Target, an IclR-ED domain-containing protein from a Deltaproteobacteria bacterium (possibly a single domain of it): MALIDDPTVVASLLTQMEAQLPISAQVTPEVRHMLRARKVLIPAHRRVQIEHVMYAGDEGGIVCGLAFPGSSREAVVISLTHLRIAAAHPLANAIREYQRTRVHKLSQSR

Starting nanobody, numbered sequentially along the chain rather than by an antibody scheme: QVQLVETGGGSVQAGDSLTLSCAASERISGTYLLGWYRQVPGKEREPVAALITIFGKTNYADSVEGRFTISRDNAKNTMYLRMSSLKPEDTAVYYCAAGRFDHYVSLYDYWGQGTQVTVSS

A model of the two together, with the target as the first chain:
């Protein structure tokens, strides 16, 4: 069975992300649109906080539990591939490489 | 595809306890989010309690923390909201909700029809 994610990369990245939670992020425009359709509104410049991370296998990849300012009680779980991490964050490069690789693998229909 | 049905609502006095139940038509072990919301007529529906199953975490509205407890029983395919020390301002229609992971996101996409809770002073 072909894997989407490299298990070694995932394990290393999860350990590093867990050590640095919460991590500030923005949702992509695609996800903002989906959230708006369900009346969860995030202004374009507003950041969210990643408070939890876990690996959800090939189907989900690394998934994140979010907190929102002003309505932090709203529960949302979202793929790391649909979050943007600030370039200055220590994990920005590792996260971006994970995201790029996973999106590429998913687009290959395998 | 998950159908949710709330039971256990009713009229009680301030200070009483009440437990709401939410039966699901399909197994809830595959859902990432379980939760309770409430709505007072003329106001928007608000979150009360959430169980973020994939992380094993619970969230509560500030107004109910310490008084309400969300839980589940996977064998019975049911989630619960135990409400204690009830106040008149807890009067509302209570909804259970569930969210499955759908490609990139899990949001509360499945809702019950609601059960009325009325708390008299």
């Amino acid at each position: 069975m072909a894997l989407i994610d490299d298990p070694t990369v995932v394990a290393s990245l999860l350990t590093q992300m867990e050590a640095q939670l919460p991590i500030s992020a923005q949702v992509t425009p695609e996800v903002r649109h989906m959230l708006r359709a369900r009346k969860v509104l995030i202004p374009a410049h507003r950041r969210v906080q990643i408070e939890h991370v876990m690996y959800a296998g090939d189907e989900g990849g690394i998934v994140c539990g979010l907190a929102f300012p002003g309505s932090s009680r709203e529960a949302v779980v979202i793929s790391l591939t649909h979050l943007r991490i600030a370039a200055a964050h220590p994990l920005a490069n590792a996260i971006r490489e994970y995201q790029r690789t996973r999106v590429h693998k998913l687009s290959q229909s395998r | 595809q998950v159908q949710l049905v709330e039971t256990g609502g009713g009229s009680v006095q301030a200070g009483d306890s009440l437990t709401l139940s939410c039966a699901a038509s399909e197994r809830i072990s595959g859902t990432y989010l379980l939760g309770w919301y409430r709505q007072v007529p003329g106001k928007e529906r608000e979150p009360v309690a959430a169980l973020i199953t994939i992380f094993g975490k619970t969230n509560y509205a500030d107004s109910v923390e310490g008084r309400f407890t969300i839980s589940r029983d996977n064998a019975k395919n049911t989630m619960y909201l135990r409400m204690s020390s009830l106040k008149p301002e807890d009067t509302a229609v209570y909804y259970c909700a569930a969210g499955r992971f759908d490609h990139y996101v899990s949001l509360y996409d499945y809702w019950g029809q609601g059960t009325q809770v009325t708390v008299s002073s």

The site centred on a largely nonpolar sheet that included the target's Met54, Val63 and the strand from Val76 to Ser79. Beside it lay a helix bearing Val31, Met34, Leu35 and Arg38, and loops bearing Glu59, Arg73, Glu74 and His82. The nanobody's CDR1 and CDR2 rested on the sheet, CDR3 paired with the strand and reached the helix, and the framework met Arg73 and Glu74. Every structure and outcome described here was computed, not measured.

All mutations were in the nanobody. Each round modified the running best, initially the starting design, and was compared with it.

## Round 1: position 54

Ile54Phe replaced a CDR2 side chain that packed against the target's Met54. The variant scored far below the running best and had no reliable predicted pose. The flat, longer ring may not have fitted where the compact, branched isoleucine did.

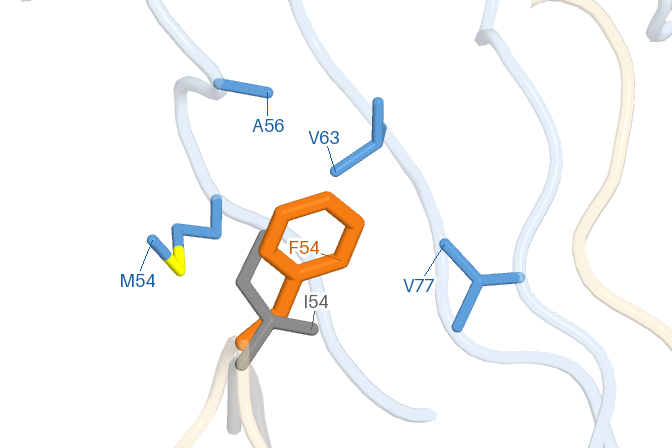
Ile54Phe near the target's Met54, Val63 and Val77, with the old side chain gray, the new one orange and target residues blue. Throughout, dashed lines are the polar contacts of just the one model drawn; a bond that most other predictions lack is treated as absent in the text.

## Round 2: positions 32 and 109

Tyr32Asn/Asp109Arg changed a CDR1 ring lying on the target's Val77 and a CDR3 acid that formed a salt bridge with its Arg38. The pair underperformed badly in silico, and its placement was uncertain. Charge reversal opposite Arg38 would be expected to cause repulsion, while asparagine offers valine little nonpolar surface. Either could have been responsible.

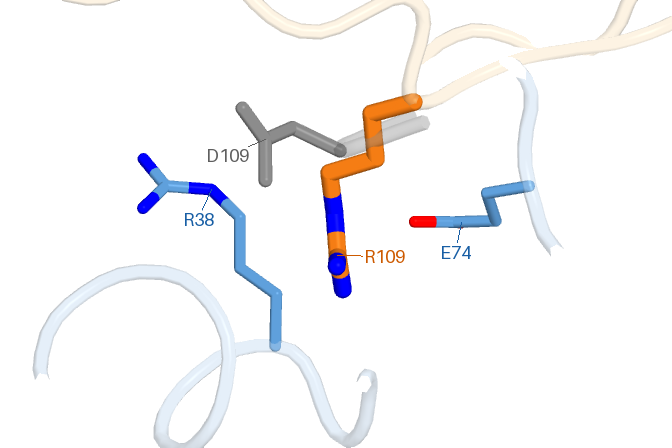
Asp109Arg with the target's Arg38 and Glu74.

## Round 3: positions 106 and 107

Ser106Arg/Leu107Met altered neighbours in CDR3. Ser106 made a backbone hydrogen bond with the target's Val77, and Leu107 nestled against its Leu35, Arg38 and Val76. This was a much poorer predicted binder, with no dependable model of the complex. Arginine may have crowded the paired strands, or flexible methionine may have filled leucine's niche less well.

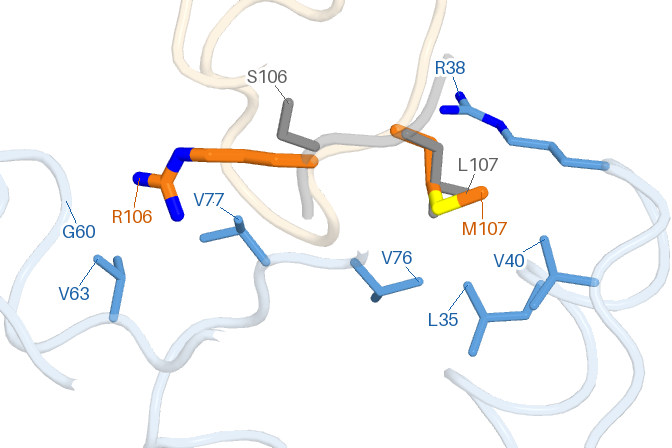
Ser106Arg/Leu107Met near the target's Leu35, Arg38, Val76 and Val77.

## Round 4: position 55

Phe55Leu exchanged a CDR2 ring that spread over the target's His52, Val53, Met54, Val63, Cys64, Gly65 and Val77. The design scored far lower and could not be placed with confidence. Leucine is also hydrophobic, so shape probably mattered: glycine, lacking a side chain, leaves a flat floor in a sheet that a ring covers well.

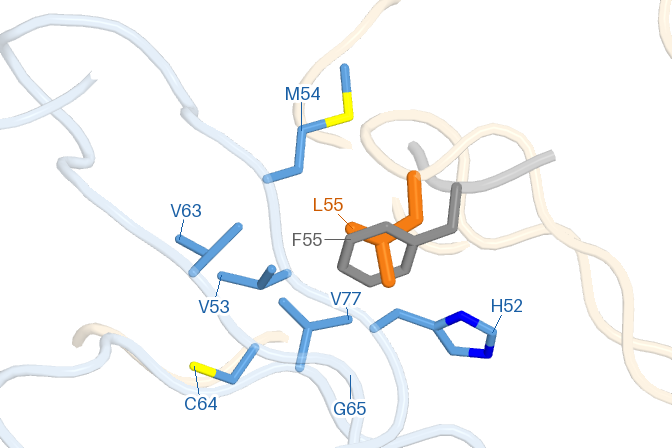
Phe55Leu over the target's His52 to Met54, Val63 to Gly65, and Val77.

## Round 5: positions 33 and 106

Leu33Asn/Ser106Gly changed a CDR1 leucine touching the target's Ala75 and Val77, along with the serine backbone-bonded to Val77. In silico it fell far short of the running best, and no clear binding mode emerged. A polar amide may have been unwelcome on that nonpolar surface, and glycine may have loosened the CDR3 strand.

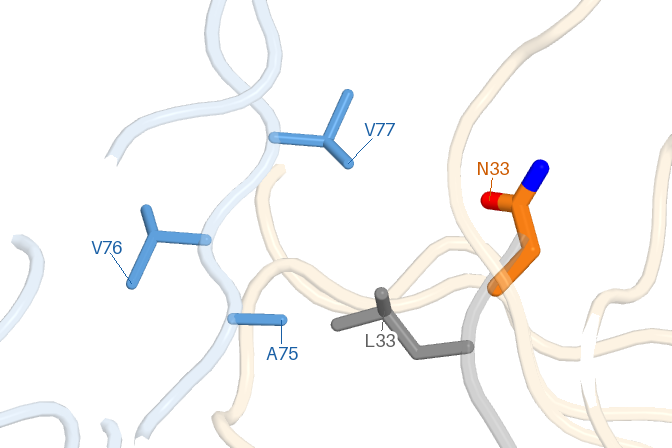
Leu33Asn beside the target's Ala75, Val76 and Val77.

## Round 6: positions 55 and 108

Phe55Tyr/Tyr108Phe added a hydroxyl to the CDR2 ring covering the target's sheet and removed one from a CDR3 ring that only grazed its Glu74 and Ala75. The result was a far poorer predicted binder with an uncertain pose. Burying a hydroxyl at 55 without a partner could be costly, although an effect at 108 could not be excluded.

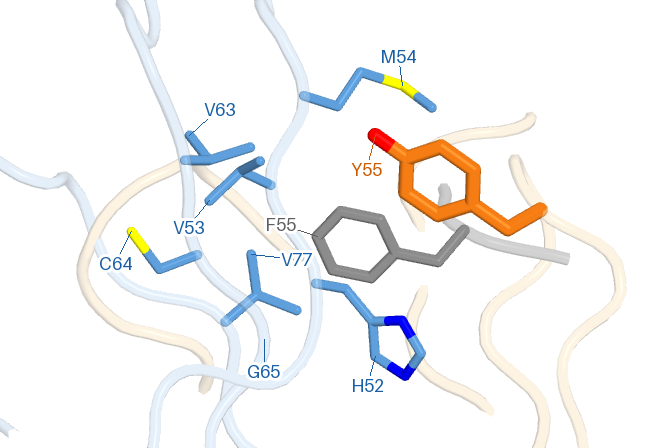
Phe55Tyr, superimposed on the earlier design's pose, with the target's His52, Met54, Val63, Gly65 and Val77.

## Round 7: positions 101 and 104

Phe101Pro/Tyr104Phe involved two CDR3 rings. Phe101 lay on the target's Gly60 and Val63, while Tyr104 leaned on its His82 and shared a backbone hydrogen bond with Ser79. The variant scored below the running best, without a trustworthy pose. Proline, which removes the aromatic surface and constrains the backbone, was the more drastic change, but this round did not separate the two.

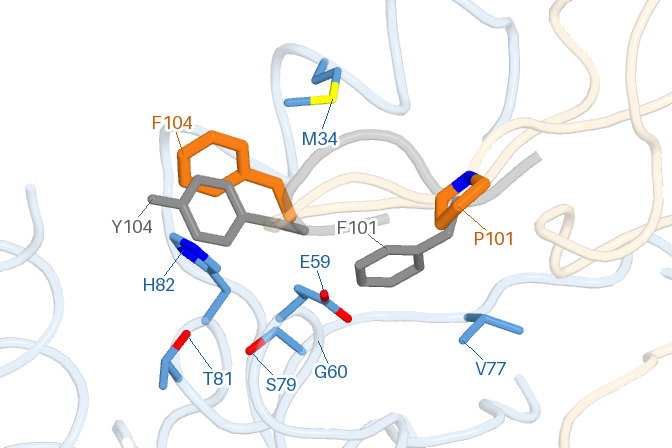
Phe101Pro/Tyr104Phe near the target's Gly60, Ser79 and His82.

## Round 8: position 104

Tyr104Trp replaced only the ring that sat against the target's His82 and was backbone-bonded to Ser79. It outperformed the starting design in silico and became the running best. Tryptophan kept both interactions and reached the target's Val31, Met34, Leu35 and Ile78, while the nanobody's Leu107 picked up the target's Val40. This mostly nonpolar patch seemed to prefer a ring without tyrosine's hydroxyl.

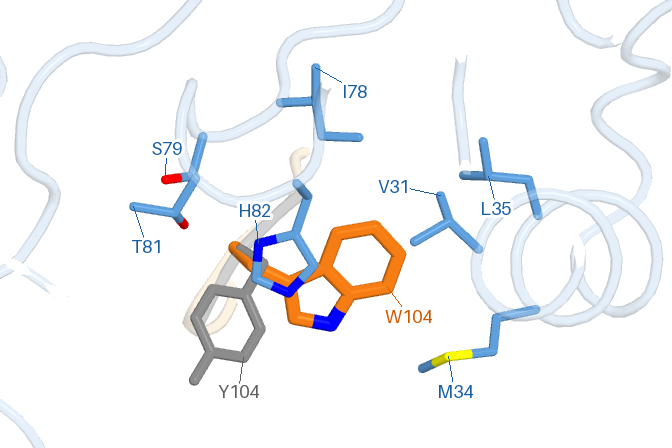
Tyr104Trp among the target's Val31, Met34, Leu35, Ile78, Ser79 and His82.

## Round 9: positions 52 and 101

Ile52Glu/Phe101Leu changed a CDR2 isoleucine resting on the target's Ala75 and the CDR3 ring on its Gly60 and Val63. The design scored far below the running best, and its position on the target was unresolved. A carboxylate is costly to bury against alanine, and leucine offers less flat surface than phenylalanine, so both may have contributed.

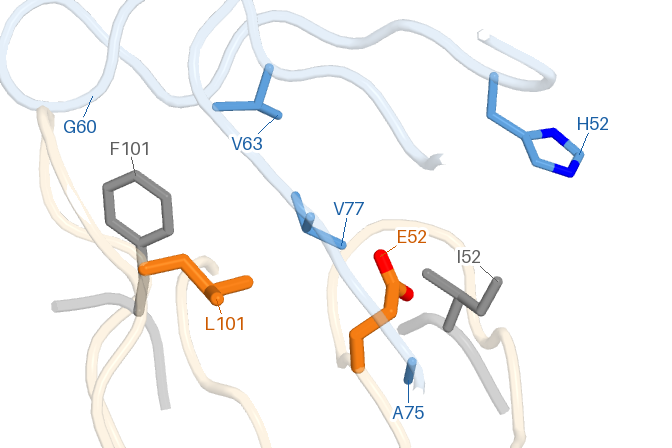
Ile52Glu/Phe101Leu near the target's Gly60, Val63, Ala75 and Val77.

## Round 10: positions 101 and 105

Phe101Trp/Val105Ile enlarged two CDR3 side chains. Phe101 covered the target's Gly60 and Val63, and in the running best Val105 only brushed its Leu35, Arg38 and Val76 to Ile78. This was a better predicted binder, and both mutations were carried forward.

Trp101 extended the packing to the target's Glu59, Val77, Ile78 and Ser79 and hydrogen-bonded to the Glu59 backbone. Ile105 settled against the target's Leu35, Val76 and Ile78, while the nanobody's Trp104 lost contact with Leu35. Fuller packing probably explained the gain, though neither mutation could be credited alone.

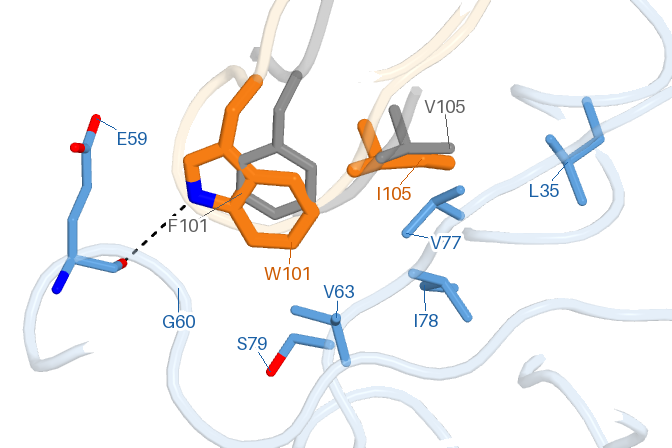
Phe101Trp/Val105Ile with the target's Leu35, Glu59, Gly60, Val63 and Val77 to Ser79.

## Round 11: positions 106 and 107

Ser106Tyr/Leu107Phe put rings in place of the serine paired with the target's Val77 and the leucine against its Leu35, Arg38 and Val76. The variant underperformed by a wide margin in silico and yielded no convincing complex. There may have been too little room for one or both rings where CDR3 ran along the strand.

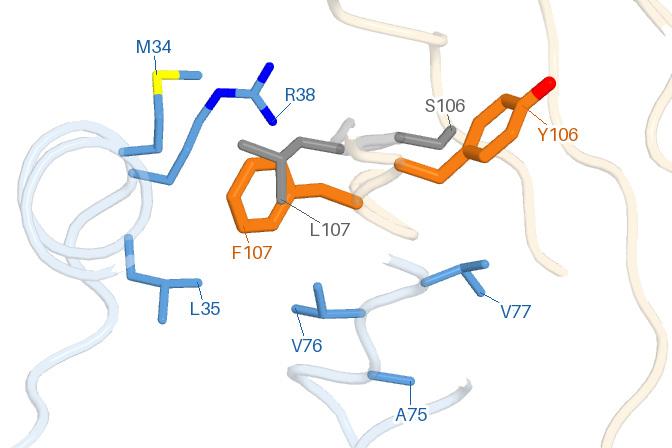
Ser106Tyr/Leu107Phe near the target's Leu35, Arg38, Val76 and Val77.

## Round 12: position 104

Trp104Gln replaced the ring that packed against the target's Val31, Met34, Ile78 and His82 and was backbone-bonded to Ser79. Its score fell far below that of the running best.

Glutamine kept the Ser79 bond and both touched and hydrogen-bonded to His82, but left the nonpolar residues. The nanobody's Ile105 gained the target's Met34, while Trp101 lost its hold on the target's Glu59. An added hydrogen bond apparently could not make up for the missing aromatic surface.

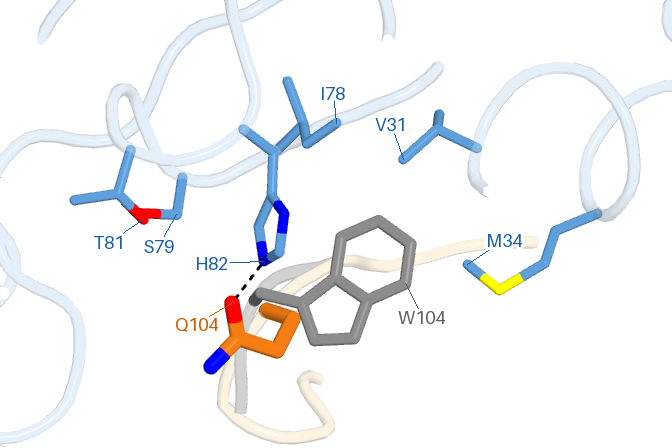
Trp104Gln with the target's Val31, Met34, Ile78, Ser79 and His82.

## Round 13: positions 55 and 104

Phe55Met/Trp104Met substituted flexible chains for the ring on the target's sheet and the ring between its helix and His82. The design was a much poorer predicted binder.

Met55 kept the old contacts except Val77, and Met104 held the target's Met34, His82 and Ser79 but not Val31 or Ile78. The nanobody's Asp109 added packing against the target's Arg38, but its Ile52 and Ile54 came away from the target's Ala75 and Met54, and Trp101 lost its hydrogen bond. Rigid rings may have helped seat the neighbouring residues too.

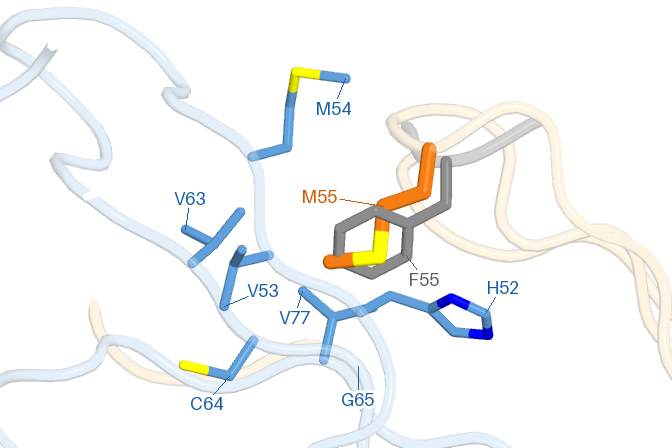
Phe55Met over the target's His52 to Met54, Val63 to Gly65, and Val77.

## Round 14: positions 52 and 106

Ile52Phe/Ser106Arg enlarged the isoleucine on the target's Ala75 and the serine backbone-bonded to its Val77. The pair scored far lower than the running best.

Phe52 nevertheless spread onto the target's His52, Gly65, Leu66, Ala67 and Val77, and Arg106 kept the backbone bond while packing on Val77. The nanobody's Tyr32 and Ile54 lost that valine, and its Tyr37 switched its hydrogen bond from the target's Glu74 to the Ala75 backbone. New contacts also formed with the target's His52 and Phe68. The added bulk seemed to have shifted the interface, so broader contact did not mean a better fit.

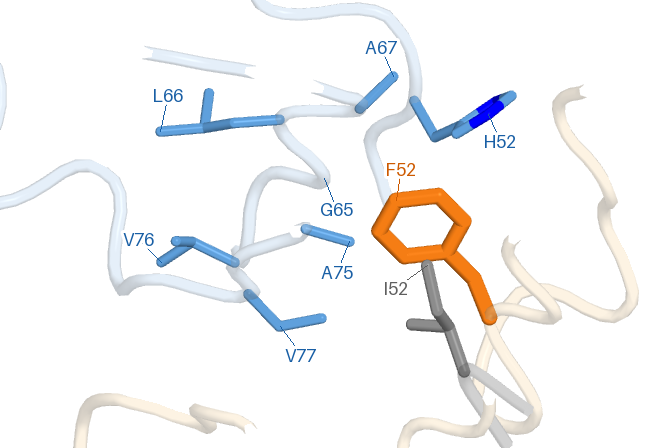
Ile52Phe beside the target's His52, Gly65 to Ala67, Ala75 and Val77.

## Round 15: position 104

Trp104Phe shrank the ring touching the target's Val31, Met34, Ile78 and His82. The variant scored about level with the running best, which was retained. Phenylalanine kept Met34, His82 and the Ser79 backbone bond, while the nanobody's Trp101 lost its hydrogen bond to the target's Glu59. A nonpolar ring against Met34 and His82 appeared sufficient, making tryptophan's longer reach dispensable.

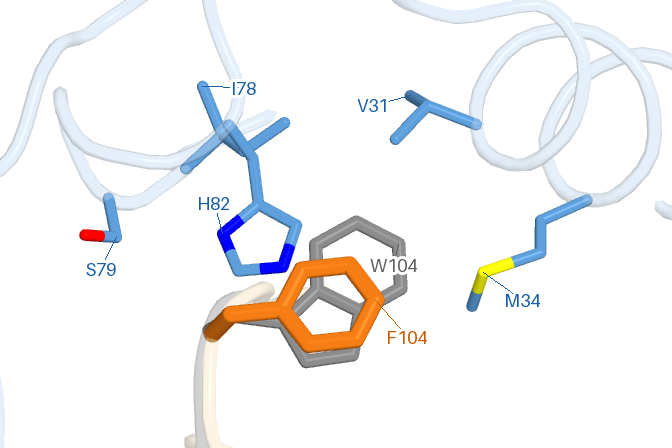
Trp104Phe with the target's Val31, Met34, Ile78, Ser79 and His82.

## Round 16: positions 32 and 107

Tyr32Arg/Leu107Ser replaced the CDR1 ring on the target's Val77 and the CDR3 leucine against its Leu35, Arg38 and Val76. In silico the design underperformed heavily, with no well-defined pose. Both mutations put polar groups against largely nonpolar surface, and serine probably left leucine's space unfilled.

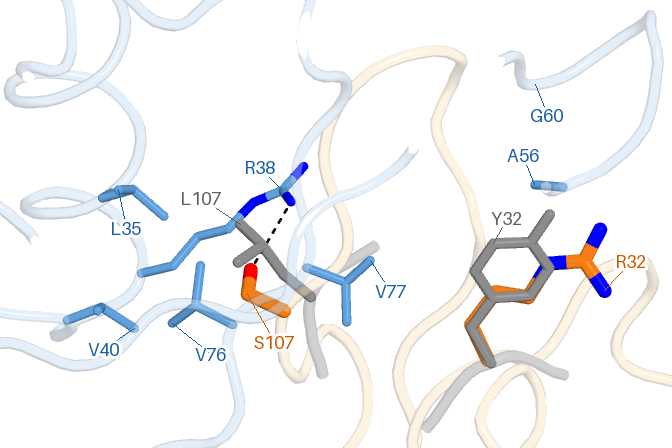
Tyr32Arg/Leu107Ser near the target's Leu35, Arg38, Val76 and Val77.

## Round 17: positions 106 and 109

Ser106Asn/Asp109Trp changed the serine paired with the target's Val77 and the aspartate salt-bridged to its Arg38. A far poorer predicted binder resulted, and its orientation was in doubt. Tryptophan could not preserve the charge pair, and asparagine favours strand geometry less than serine does, so either was a plausible cause.

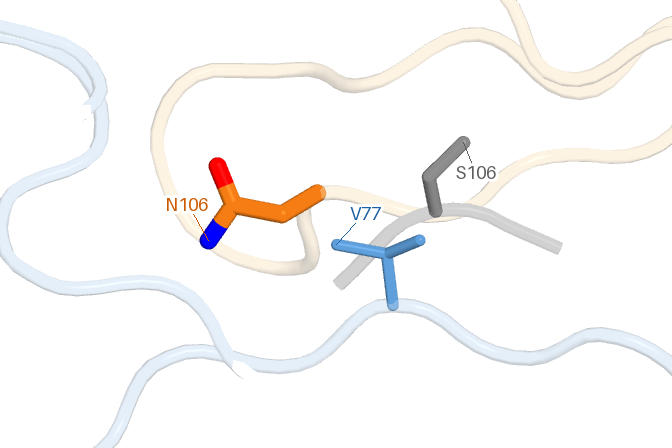
Ser106Asn, overlaid on the earlier design's pose, beside the target's Val77.

## Round 18: positions 57 and 104

Lys57Thr/Trp104Phe shortened a CDR2 lysine lying against the target's His52 and again reduced the ring on its Val31, Met34, Ile78 and His82. The variant outperformed the running best in silico, and both mutations were kept.

Thr57 still packed against His52, and Phe104 behaved as in round 15, with the same loss of the Trp101 hydrogen bond. Since Trp104Phe alone had been neutral, the gain probably came from Lys57Thr, at least in this combination. The contacts did not explain it, though threonine is less flexible and removes a positive charge beside histidine.

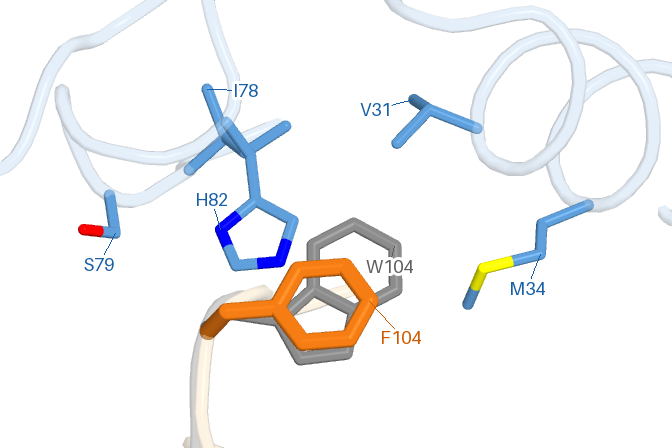
Trp104Phe near the target's Val31, Met34, Ile78, Ser79 and His82.

## The overall best

The round 18 design was the best overall. It carried Lys57Thr/Phe101Trp/Tyr104Phe/Val105Ile, scored far above the starting design and had a confidently predicted interface.

Final sequence: QVQLVETGGGSVQAGDSLTLSCAASERISGTYLLGWYRQVPGKEREPVAALITIFGTTNYADSVEGRFTISRDNAKNTMYLRMSSLKPEDTAVYYCAAGRWDHFISLYDYWGQGTQVTVSS

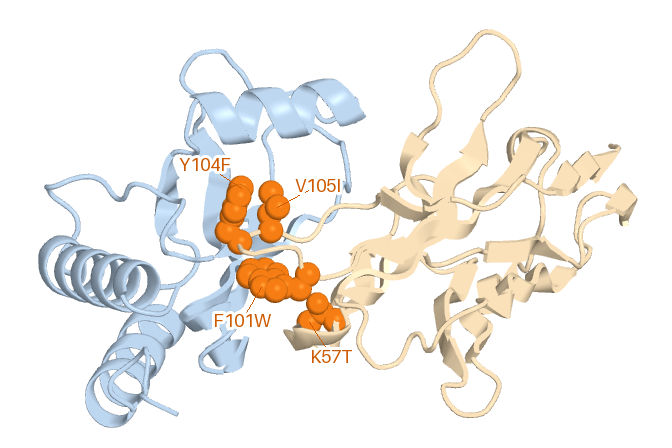
The whole final complex, with the target pale blue, the nanobody pale orange and side chains that differ from the start shown as orange spheres.

## What the predictions favoured

The predictions favoured close, nonpolar coverage of the target's sheet and helix. The clearest evidence came from single mutations: the nanobody did best with Phe55 over the target's Val63 to Gly65, Ile54 against its Met54, and phenylalanine or tryptophan at 104 against its Met34 and His82. Trp101 and Ile105 were favoured as a pair on either side of the strand, and threonine was probably preferable to lysine at 57.

The best design also kept CDR3's backbone bonds from Phe104 and Ser106 to the target's Ser79 and Val77, and the packing of the nanobody's Tyr32, Leu33, Ile52 and Leu107 along the target's Ala75 to Val77. Salt bridges lay around this core, from the nanobody's Asp109, Glu44 and Asp62 to the target's Arg38, Lys39 and Arg73, respectively. Positions 32, 33, 52, 106, 107 and 109 were changed only in pairs, so their individual preferences remained uncertain.

The predictions disfavoured a ring at 54, leucine at 55 and glutamine at 104. With less certainty, they also argued against polar groups on the nonpolar core, extra bulk at 52, 106 or 107, and removing the acid opposite the target's Arg38.